Side-chain replacements in a nanobody designed against a Lutibacter protein

The target is a T9SS type A sorting domain-containing protein from Lutibacter sp.

Target sequence, possibly a single domain: RNFDKNQNLPLGLKTAQDGLINIKIDSLANIDNNLKLYVKDSLTGETYSLKDNPFEMNLAAGDYNNRFSIVFQPRLKTPDEITLKEGFNVASSTSNQIVLNKTIDTQILGIYVYNTLGQVILVQTNNLEDRTITIPINATTGVYILRINTTNGLVSKKIFIE

Starting nanobody, numbered sequentially rather than by an antibody scheme: QVQLVESGGALVQPGGSLRLSCAASGFTFSSNVLRWYRQAPGKEREWVAGMIWDDGDTSYEDSVKGRFTISRDDARNTVYLQMNSLKPEDTAVYYCNVEKYFDYWGQGTQVTVSS

Here is the predicted structure of the unmutated complex.
Amino acid sequence: RNFDKNQNLPLGLKTAQDGLINIKIDSLANIDNNLKLYVKDSLTGETYSLKDNPFEMNLAAGDYNNRFSIVFQPRLKTPDEITLKEGFNVASSTSNQIVLNKTIDTQILGIYVYNTLGQVILVQTNNLEDRTITIPINATTGVYILRINTTNGLVSKKIFIE
Amino acid sequence: QVQLVESGGALVQPGGSLRLSCAASGFTFSSNVLRWYRQAPGKEREWVAGMIWDDGDTSYEDSVKGRFTISRDDARNTVYLQMNSLKPEDTAVYYCNVEKYFDYWGQGTQVTVSS
């Protein structure tokens, strides 16, 4: 069973006095060393990497049961912050699978793969909600065009299937 | 079908007050986090205020603390941003955001603070 990077692990926090809080990673066990951890502040939507530094914030005294969580991906960027093309990255492409990462806050309507003759060899319109999208394919080694249709426009990427 | 509709933007003199509204349709705000952002011409969007609906926790960007207040009306499924002691620097398009739904792409509501 695969680890779900979309998990959101709520943090309950209670402070008796105003002051600085500190959240850091003490140790990792039974976890991929490449796993990225972030504190998310729900009030701002910002994410803060825990890899190199602890998270620190001054808080008034109180109970913070719904504000902070641990997440495994940074926040999505808006179309104002990055271009549509920058917001999609092909993580791997093999004869049986393409893995696509989304870092931009947009809805994918469809994914299309074309060979160099312009023929459509794959259309995927389901299972497009996640930030990591798995595209099952059956293709020979070579150059292909990946076309991503989104609510913010179209992206084309040239890919090499190994 | 989920929609967020901002309203209440206007031209106002420095020192004036204005209340913005964000009405939701197709869902309720319960169990959600509400945020207000603003974007001035030629600048990136910046966070202004946020509220956790269920417990009422709020936070504000430093430059608006004490002048802006976020509030809610459960019966109308609406969130408000009360803006007092308005300054020319508050001139921007103001956007309402809910985390578990995609980005709000509407025009927002224009606030202009000018004498």

All structures and binding effects described here are computed, not measured.

Mutant 1. Next to the starting design, which is the first running best, the R35S+D57L variant is predicted to bind the target worse. In the starting binder, Arg35 of CDR1 hydrogen-bonds to the backbone of target Ser42 and Leu43 and packs against Thr44, while Asp57 of CDR2 only grazes target Leu43, Asp63 and Tyr64. The mutant has no reliable docked position. Serine is probably too short to make the arginine's bonds, but the two replacements cannot be judged separately.

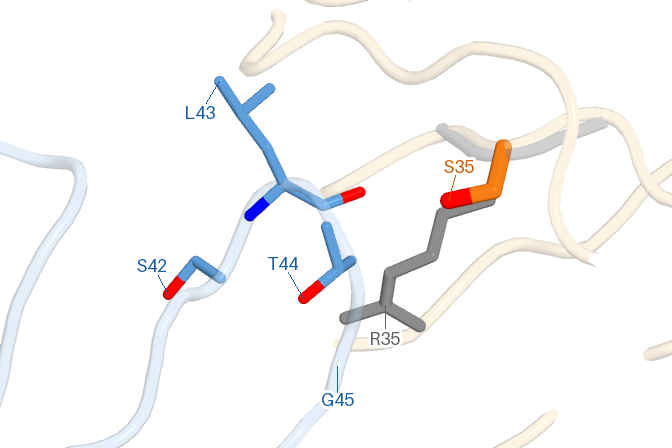
R35S, overlaid on the earlier pose, with the old side chain in gray, the new one in orange and target Ser42, Leu43, Thr44 and Gly45 in blue. In every panel, a dashed line is a polar contact in that particular model; the text goes by what most predictions agree on, which may be fewer bonds.

Mutant 2. The S59N variant is assessed here, and its predicted binding is weaker than that of the running best. Ser59, in the binder's CDR2, makes only marginal contact with target Leu43 and Arg67, and with asparagine the placement of the binder becomes uncertain. A polar amide may be a poor neighbour for the leucine, although such faint contacts explain little.

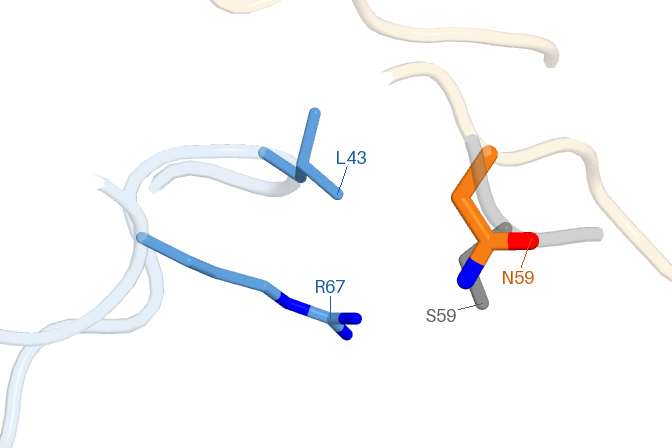
S59N with target Leu43 and Arg67.

Mutant 3. Following R35K, the binder is expected to bind the target less tightly. Lysine keeps the positive charge, yet the model no longer settles on a binding mode. Arginine's flat guanidinium group can donate hydrogen bonds in several directions, which suits the neighbouring backbone groups of target Ser42 and Leu43. That reach and geometry appear to matter beyond charge alone.

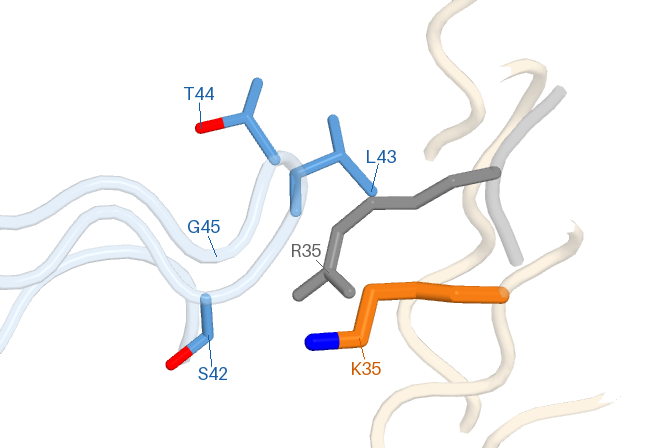
R35K with target Ser42, Leu43, Thr44 and Gly45.

Mutant 4. Applied to this binder, G50R+F102L is predicted to be detrimental to binding. Binder Gly50, in CDR2, lightly touches target Leu43, whereas Phe102, in CDR3, has no consistent partner. The mutant cannot be placed with confidence. A long, charged side chain at position 50 could crowd the target leucine, but a contribution from F102L cannot be excluded.

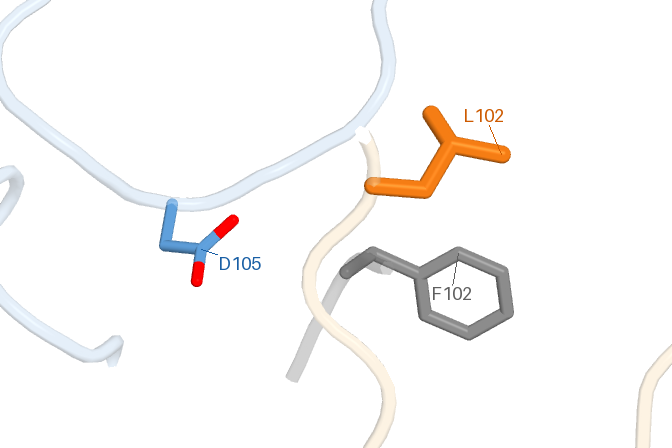
F102L, overlaid on the earlier pose, with target Asp105.

Mutant 5. Compared with the running best, the F102D variant binds worse in the prediction. No dependable complex emerges, and since binder Phe102 has no stable target contact to lose, the contacts do not explain the result. One possibility is that an added negative charge is unwelcome in CDR3, where binder Asp103 already lies close to target Asp105.

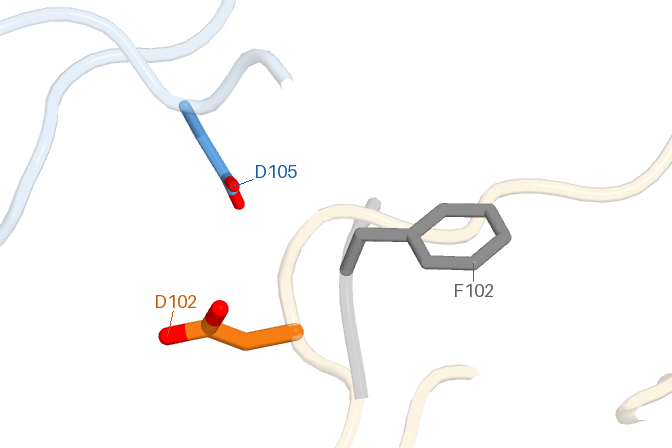
F102D, overlaid on the earlier pose, with target Asp105.

Mutant 6. For the Y101K variant, computed binding is stronger than that of the running best. Tyr101, in the binder's CDR3, makes no lasting contact with the target, whereas the lysine just reaches target Glu129. The contact is slight and is not a salt bridge, so the gain may reflect a general attraction to an acidic part of the target. Y101K is carried forward in the new running best.

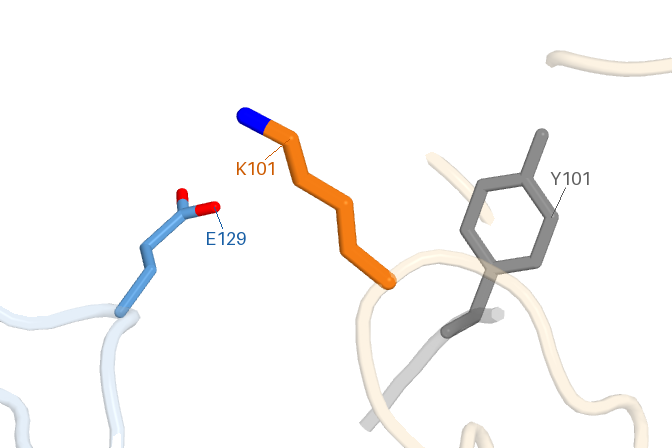
Y101K with target Glu129, the previous binder overlaid on the new pose.

Mutant 7. With R35S+E99L, the binder is expected to bind far less tightly than the running best. Besides its hold on target Ser42, Leu43 and Thr44, binder Arg35 now lies near the like charge of Lys40, a strand residue of the target. Glu99, in the binder's CDR3, forms a salt bridge with that lysine. Neither serine nor leucine is likely to reproduce these interactions, and no convincing pose remains. Each replacement's share of the loss is unknown.

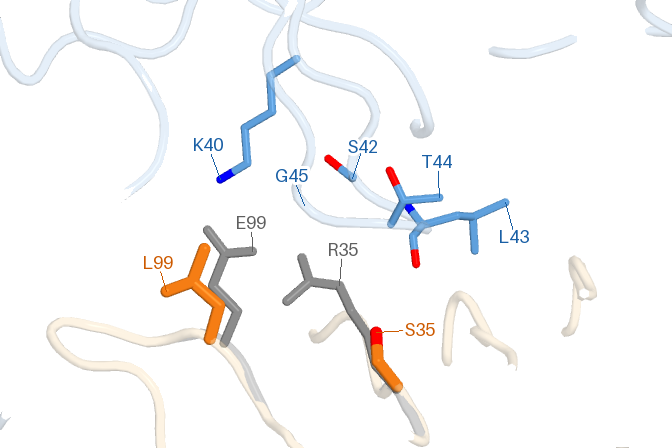
R35S+E99L, overlaid on the earlier pose, with target Lys40, Ser42, Leu43, Thr44 and Gly45.

Mutant 8. The replacement D55E is predicted to be detrimental to binding the target. Asp55, in the binder's CDR2, hydrogen-bonds to Asn66 in a target loop. Glutamate keeps this bond and also packs against the asparagine, so lost contacts do not account for the outcome. The longer, more flexible side chain may simply be costlier to hold in place.

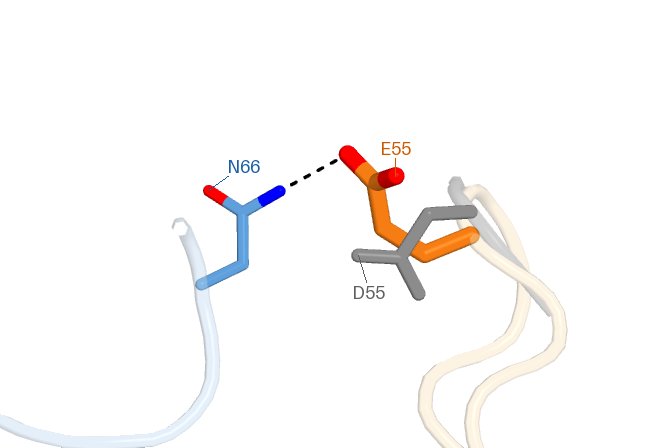
D55E with target Asn66.

Mutant 9. Next to the running best, the R35F+S59F variant is predicted to bind much worse. In the running best, binder Ser59 rests against target Leu43, whose backbone is held by binder Arg35. The mutant's position on the target is unresolved. A phenyl ring cannot donate the arginine's hydrogen bonds, which could by itself explain the loss, so little can be concluded about phenylalanine at position 59.

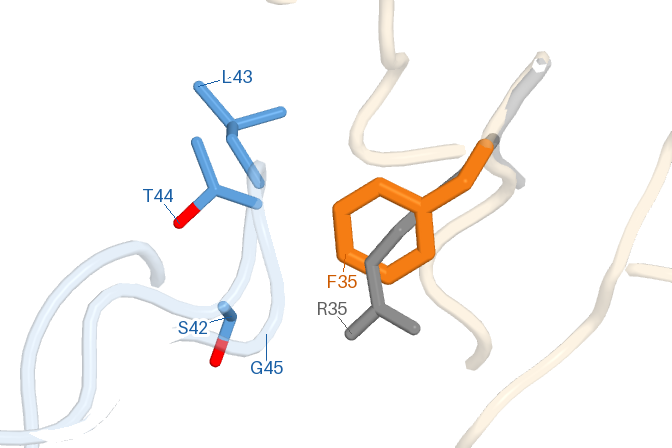
R35F, overlaid on the earlier pose, with target Ser42, Leu43, Thr44 and Gly45.

Mutant 10. Modelled binding of the G50S variant is far weaker than that of the running best. Although binder Gly50 only brushes target Leu43, even this small side chain leaves the complex without a trustworthy arrangement. Glycine probably leaves room for the target loop to approach, or permits a backbone shape that the binder needs. Either would also fit mutant 4.

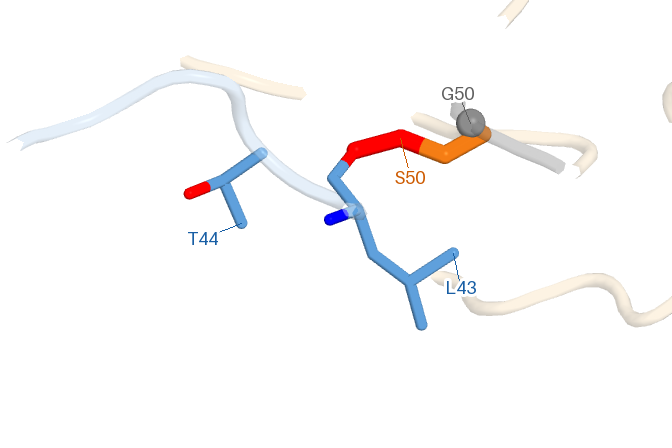
G50S with target Leu43 and Thr44.

Mutant 11. Following I52E, the binder is predicted to bind much less tightly. Ile52, in the binder's CDR2, packs against target Leu43, Asn66 and Arg67, spanning two loop segments. With glutamate, no well-defined binding mode is found. Although the arginine might seem a partner for an acid, this position appears to need a nonpolar side chain that can sit against the leucine.

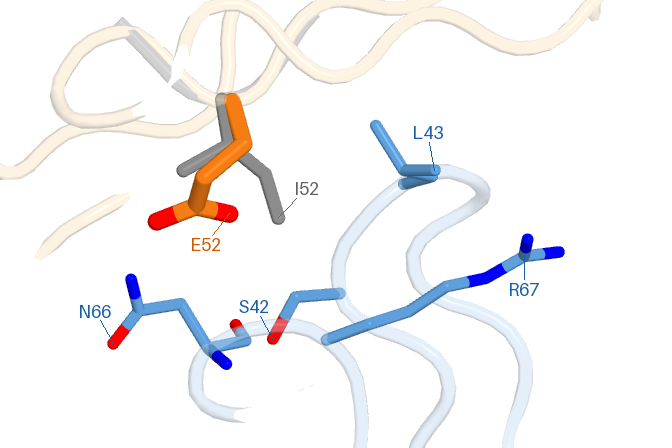
I52E, overlaid on the earlier pose, with target Ser42, Leu43, Asn66 and Arg67.

Mutant 12. Applied to the running best, F102I is predicted to be about neutral for binding. Binder Phe102 now packs against target Gln107, and isoleucine does the same. Elsewhere, a like-charge approach between binder Glu44 and target Glu81 disappears, without evident benefit. Taken with mutant 5, this suggests that position 102 prefers a hydrophobic residue but needs no aromatic ring. The running best keeps Phe102.

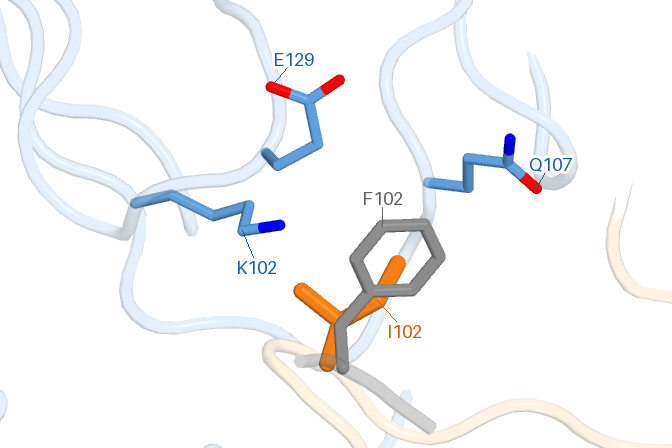
F102I with target Lys102, Gln107 and Glu129.

Mutant 13. Relative to the running best, the G50D+E99W variant binds far worse in the model, which cannot dock it reliably. Aspartate puts bulk and charge where binder Gly50 lies beside target Leu43, and tryptophan removes the carboxylate with which binder Glu99 pairs with target Lys40. Either could be responsible, although mutant 10 already indicates how sensitive position 50 is.

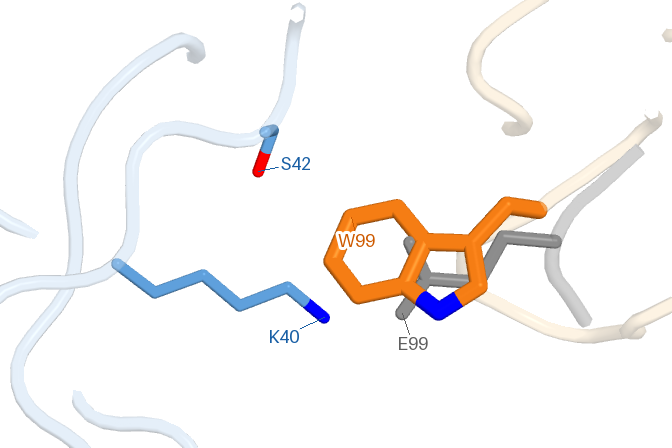
E99W, overlaid on the earlier pose, with target Lys40 and Ser42.

Mutant 14. For the D57E+S59L variant, predicted binding is stronger than that of the running best. Binder Asp57 only skims target Leu43, Tyr64 and Arg67, whereas the longer glutamate packs against the first two and forms a salt bridge with the arginine. Binder Leu59 packs on Leu43 as serine does, presumably offering a better nonpolar match. The gain comes despite binder Arg35 losing its hydrogen bond to the Leu43 backbone, and it cannot be assigned to either replacement alone. Both join Y101K in the running best.

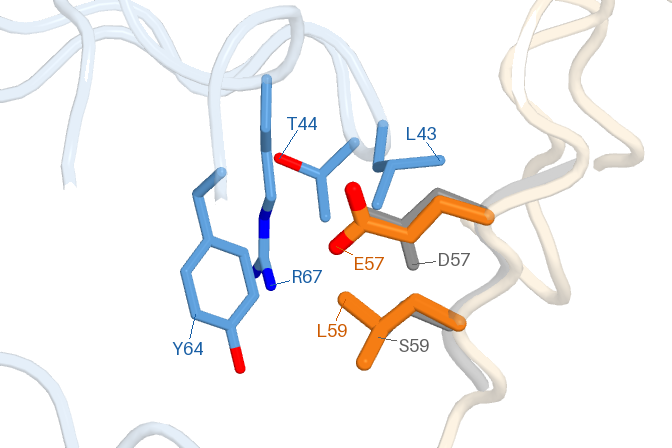
D57E+S59L with target Leu43, Thr44, Tyr64 and Arg67.

Mutant 15. After V33M+R35K, the binder is expected to bind far less tightly than the running best. Val33, in the binder's CDR1, packs against target Ser42, and Arg35 still bonds to that residue's backbone while resting on Leu43 and Thr44. The mutant yields no credible pose. Methionine may be too long here, but R35K alone is already unfavorable in mutant 3, so the effect of V33M remains open.

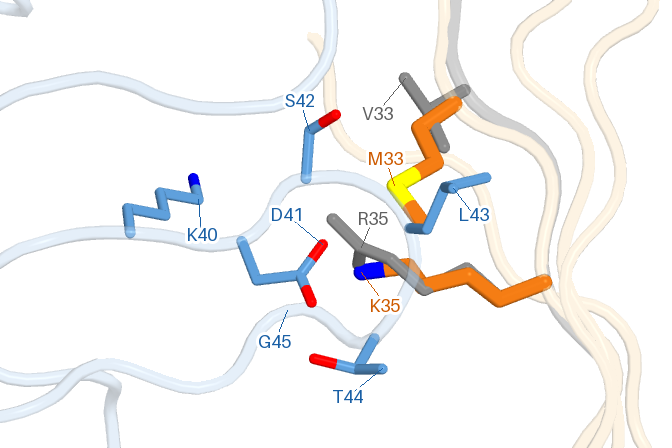
V33M+R35K, overlaid on the earlier pose, with target Lys40, Asp41, Ser42, Leu43, Thr44 and Gly45.

Mutant 16. In this binder, E99Y is predicted to be detrimental to binding. The salt bridge from binder Glu99 to target Lys40 gives way to a glancing contact from tyrosine. A new salt bridge between binder framework Arg45 and target Asp80 evidently does not compensate. This single replacement supports the need for an acid opposite Lys40, consistent with mutants 7 and 13.

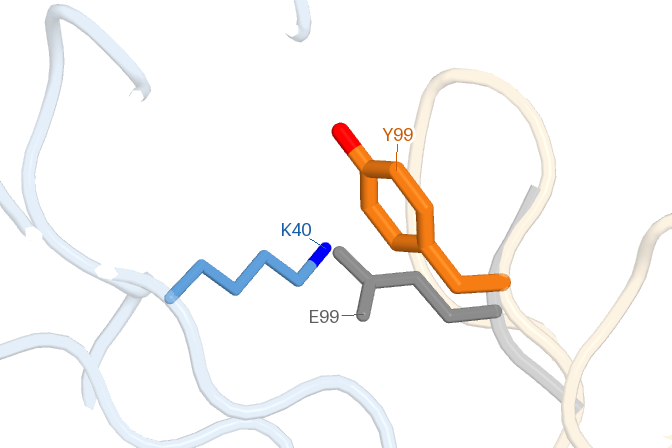
E99Y with target Lys40.

Mutant 17. Next to the running best, the D103S variant is predicted to bind the target better. Asp103, in the binder's CDR3, sits close to target Asp105, and serine exchanges this likely repulsion for a hydrogen bond. That exchange seems to outweigh the accompanying shifts: binder Arg35 stops packing on target Leu43, binder Gln39 loses a hydrogen bond to target Asp80, and binder Glu44 now neighbours target Asp80 instead of Glu81. D103S is retained.

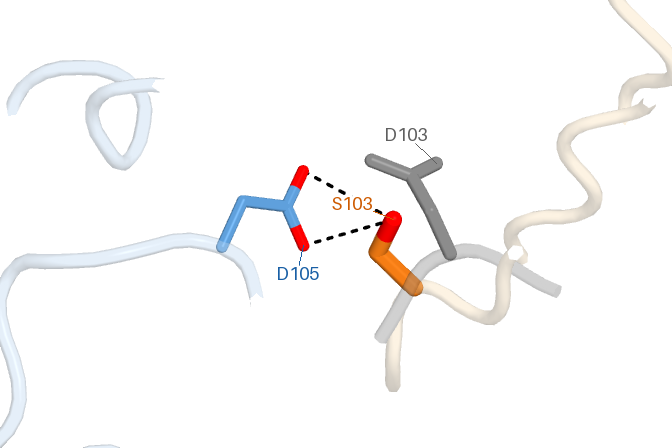
D103S with target Asp105.

The best design overall carries D57E+S59L+Y101K+D103S. It is predicted to bind far better than the starting nanobody, with moderate confidence in the modelled interface.

Final sequence: QVQLVESGGALVQPGGSLRLSCAASGFTFSSNVLRWYRQAPGKEREWVAGMIWDDGETLYEDSVKGRFTISRDDARNTVYLQMNSLKPEDTAVYYCNVEKKFSYWGQGTQVTVSS

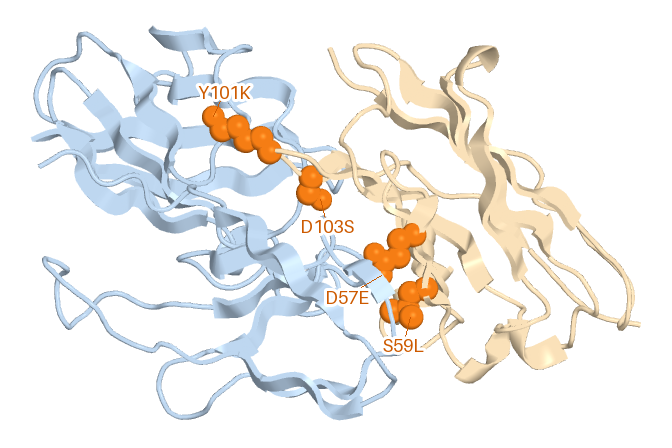
The whole final complex, with the target in pale blue, the binder in pale orange and the side chains that differ from the start as orange spheres.

The predictions favor a binder that grips the target loop from Ser42 to Thr44 by both its backbone and its side chains. Binder Arg35 and the framework residues Tyr37 and Trp47 supply hydrogen bonds to that backbone, while Val33 packs on Ser42 and Trp47, Ile52 and Leu59 gather around Leu43. Of these, Tyr37 and Trp47 are untested, and Val33 is never varied alone. Arginine at 35, glycine at 50 and a hydrophobic residue at 52 appear especially worth keeping.

Around this loop, the predictions favor complementary polar groups of the proper length: binder Glu99 opposite target Lys40, Glu57 reaching Arg67 (tested only together with Leu59), and the short Asp55 at Asn66. Toward the acidic surface formed by target Asp105, Glu129 and Asp130, they favor a small neutral hydrogen-bonding residue at binder position 103, a hydrophobic residue at 102 and lysine at 101, although that lysine has no firm contact in the final model. They argue against replacing Arg35 even with lysine, adding a side chain at 50, placing an amide at 59, removing the acid at 99, lengthening the acid at 55, or putting a negative charge at 52, 102 or 103.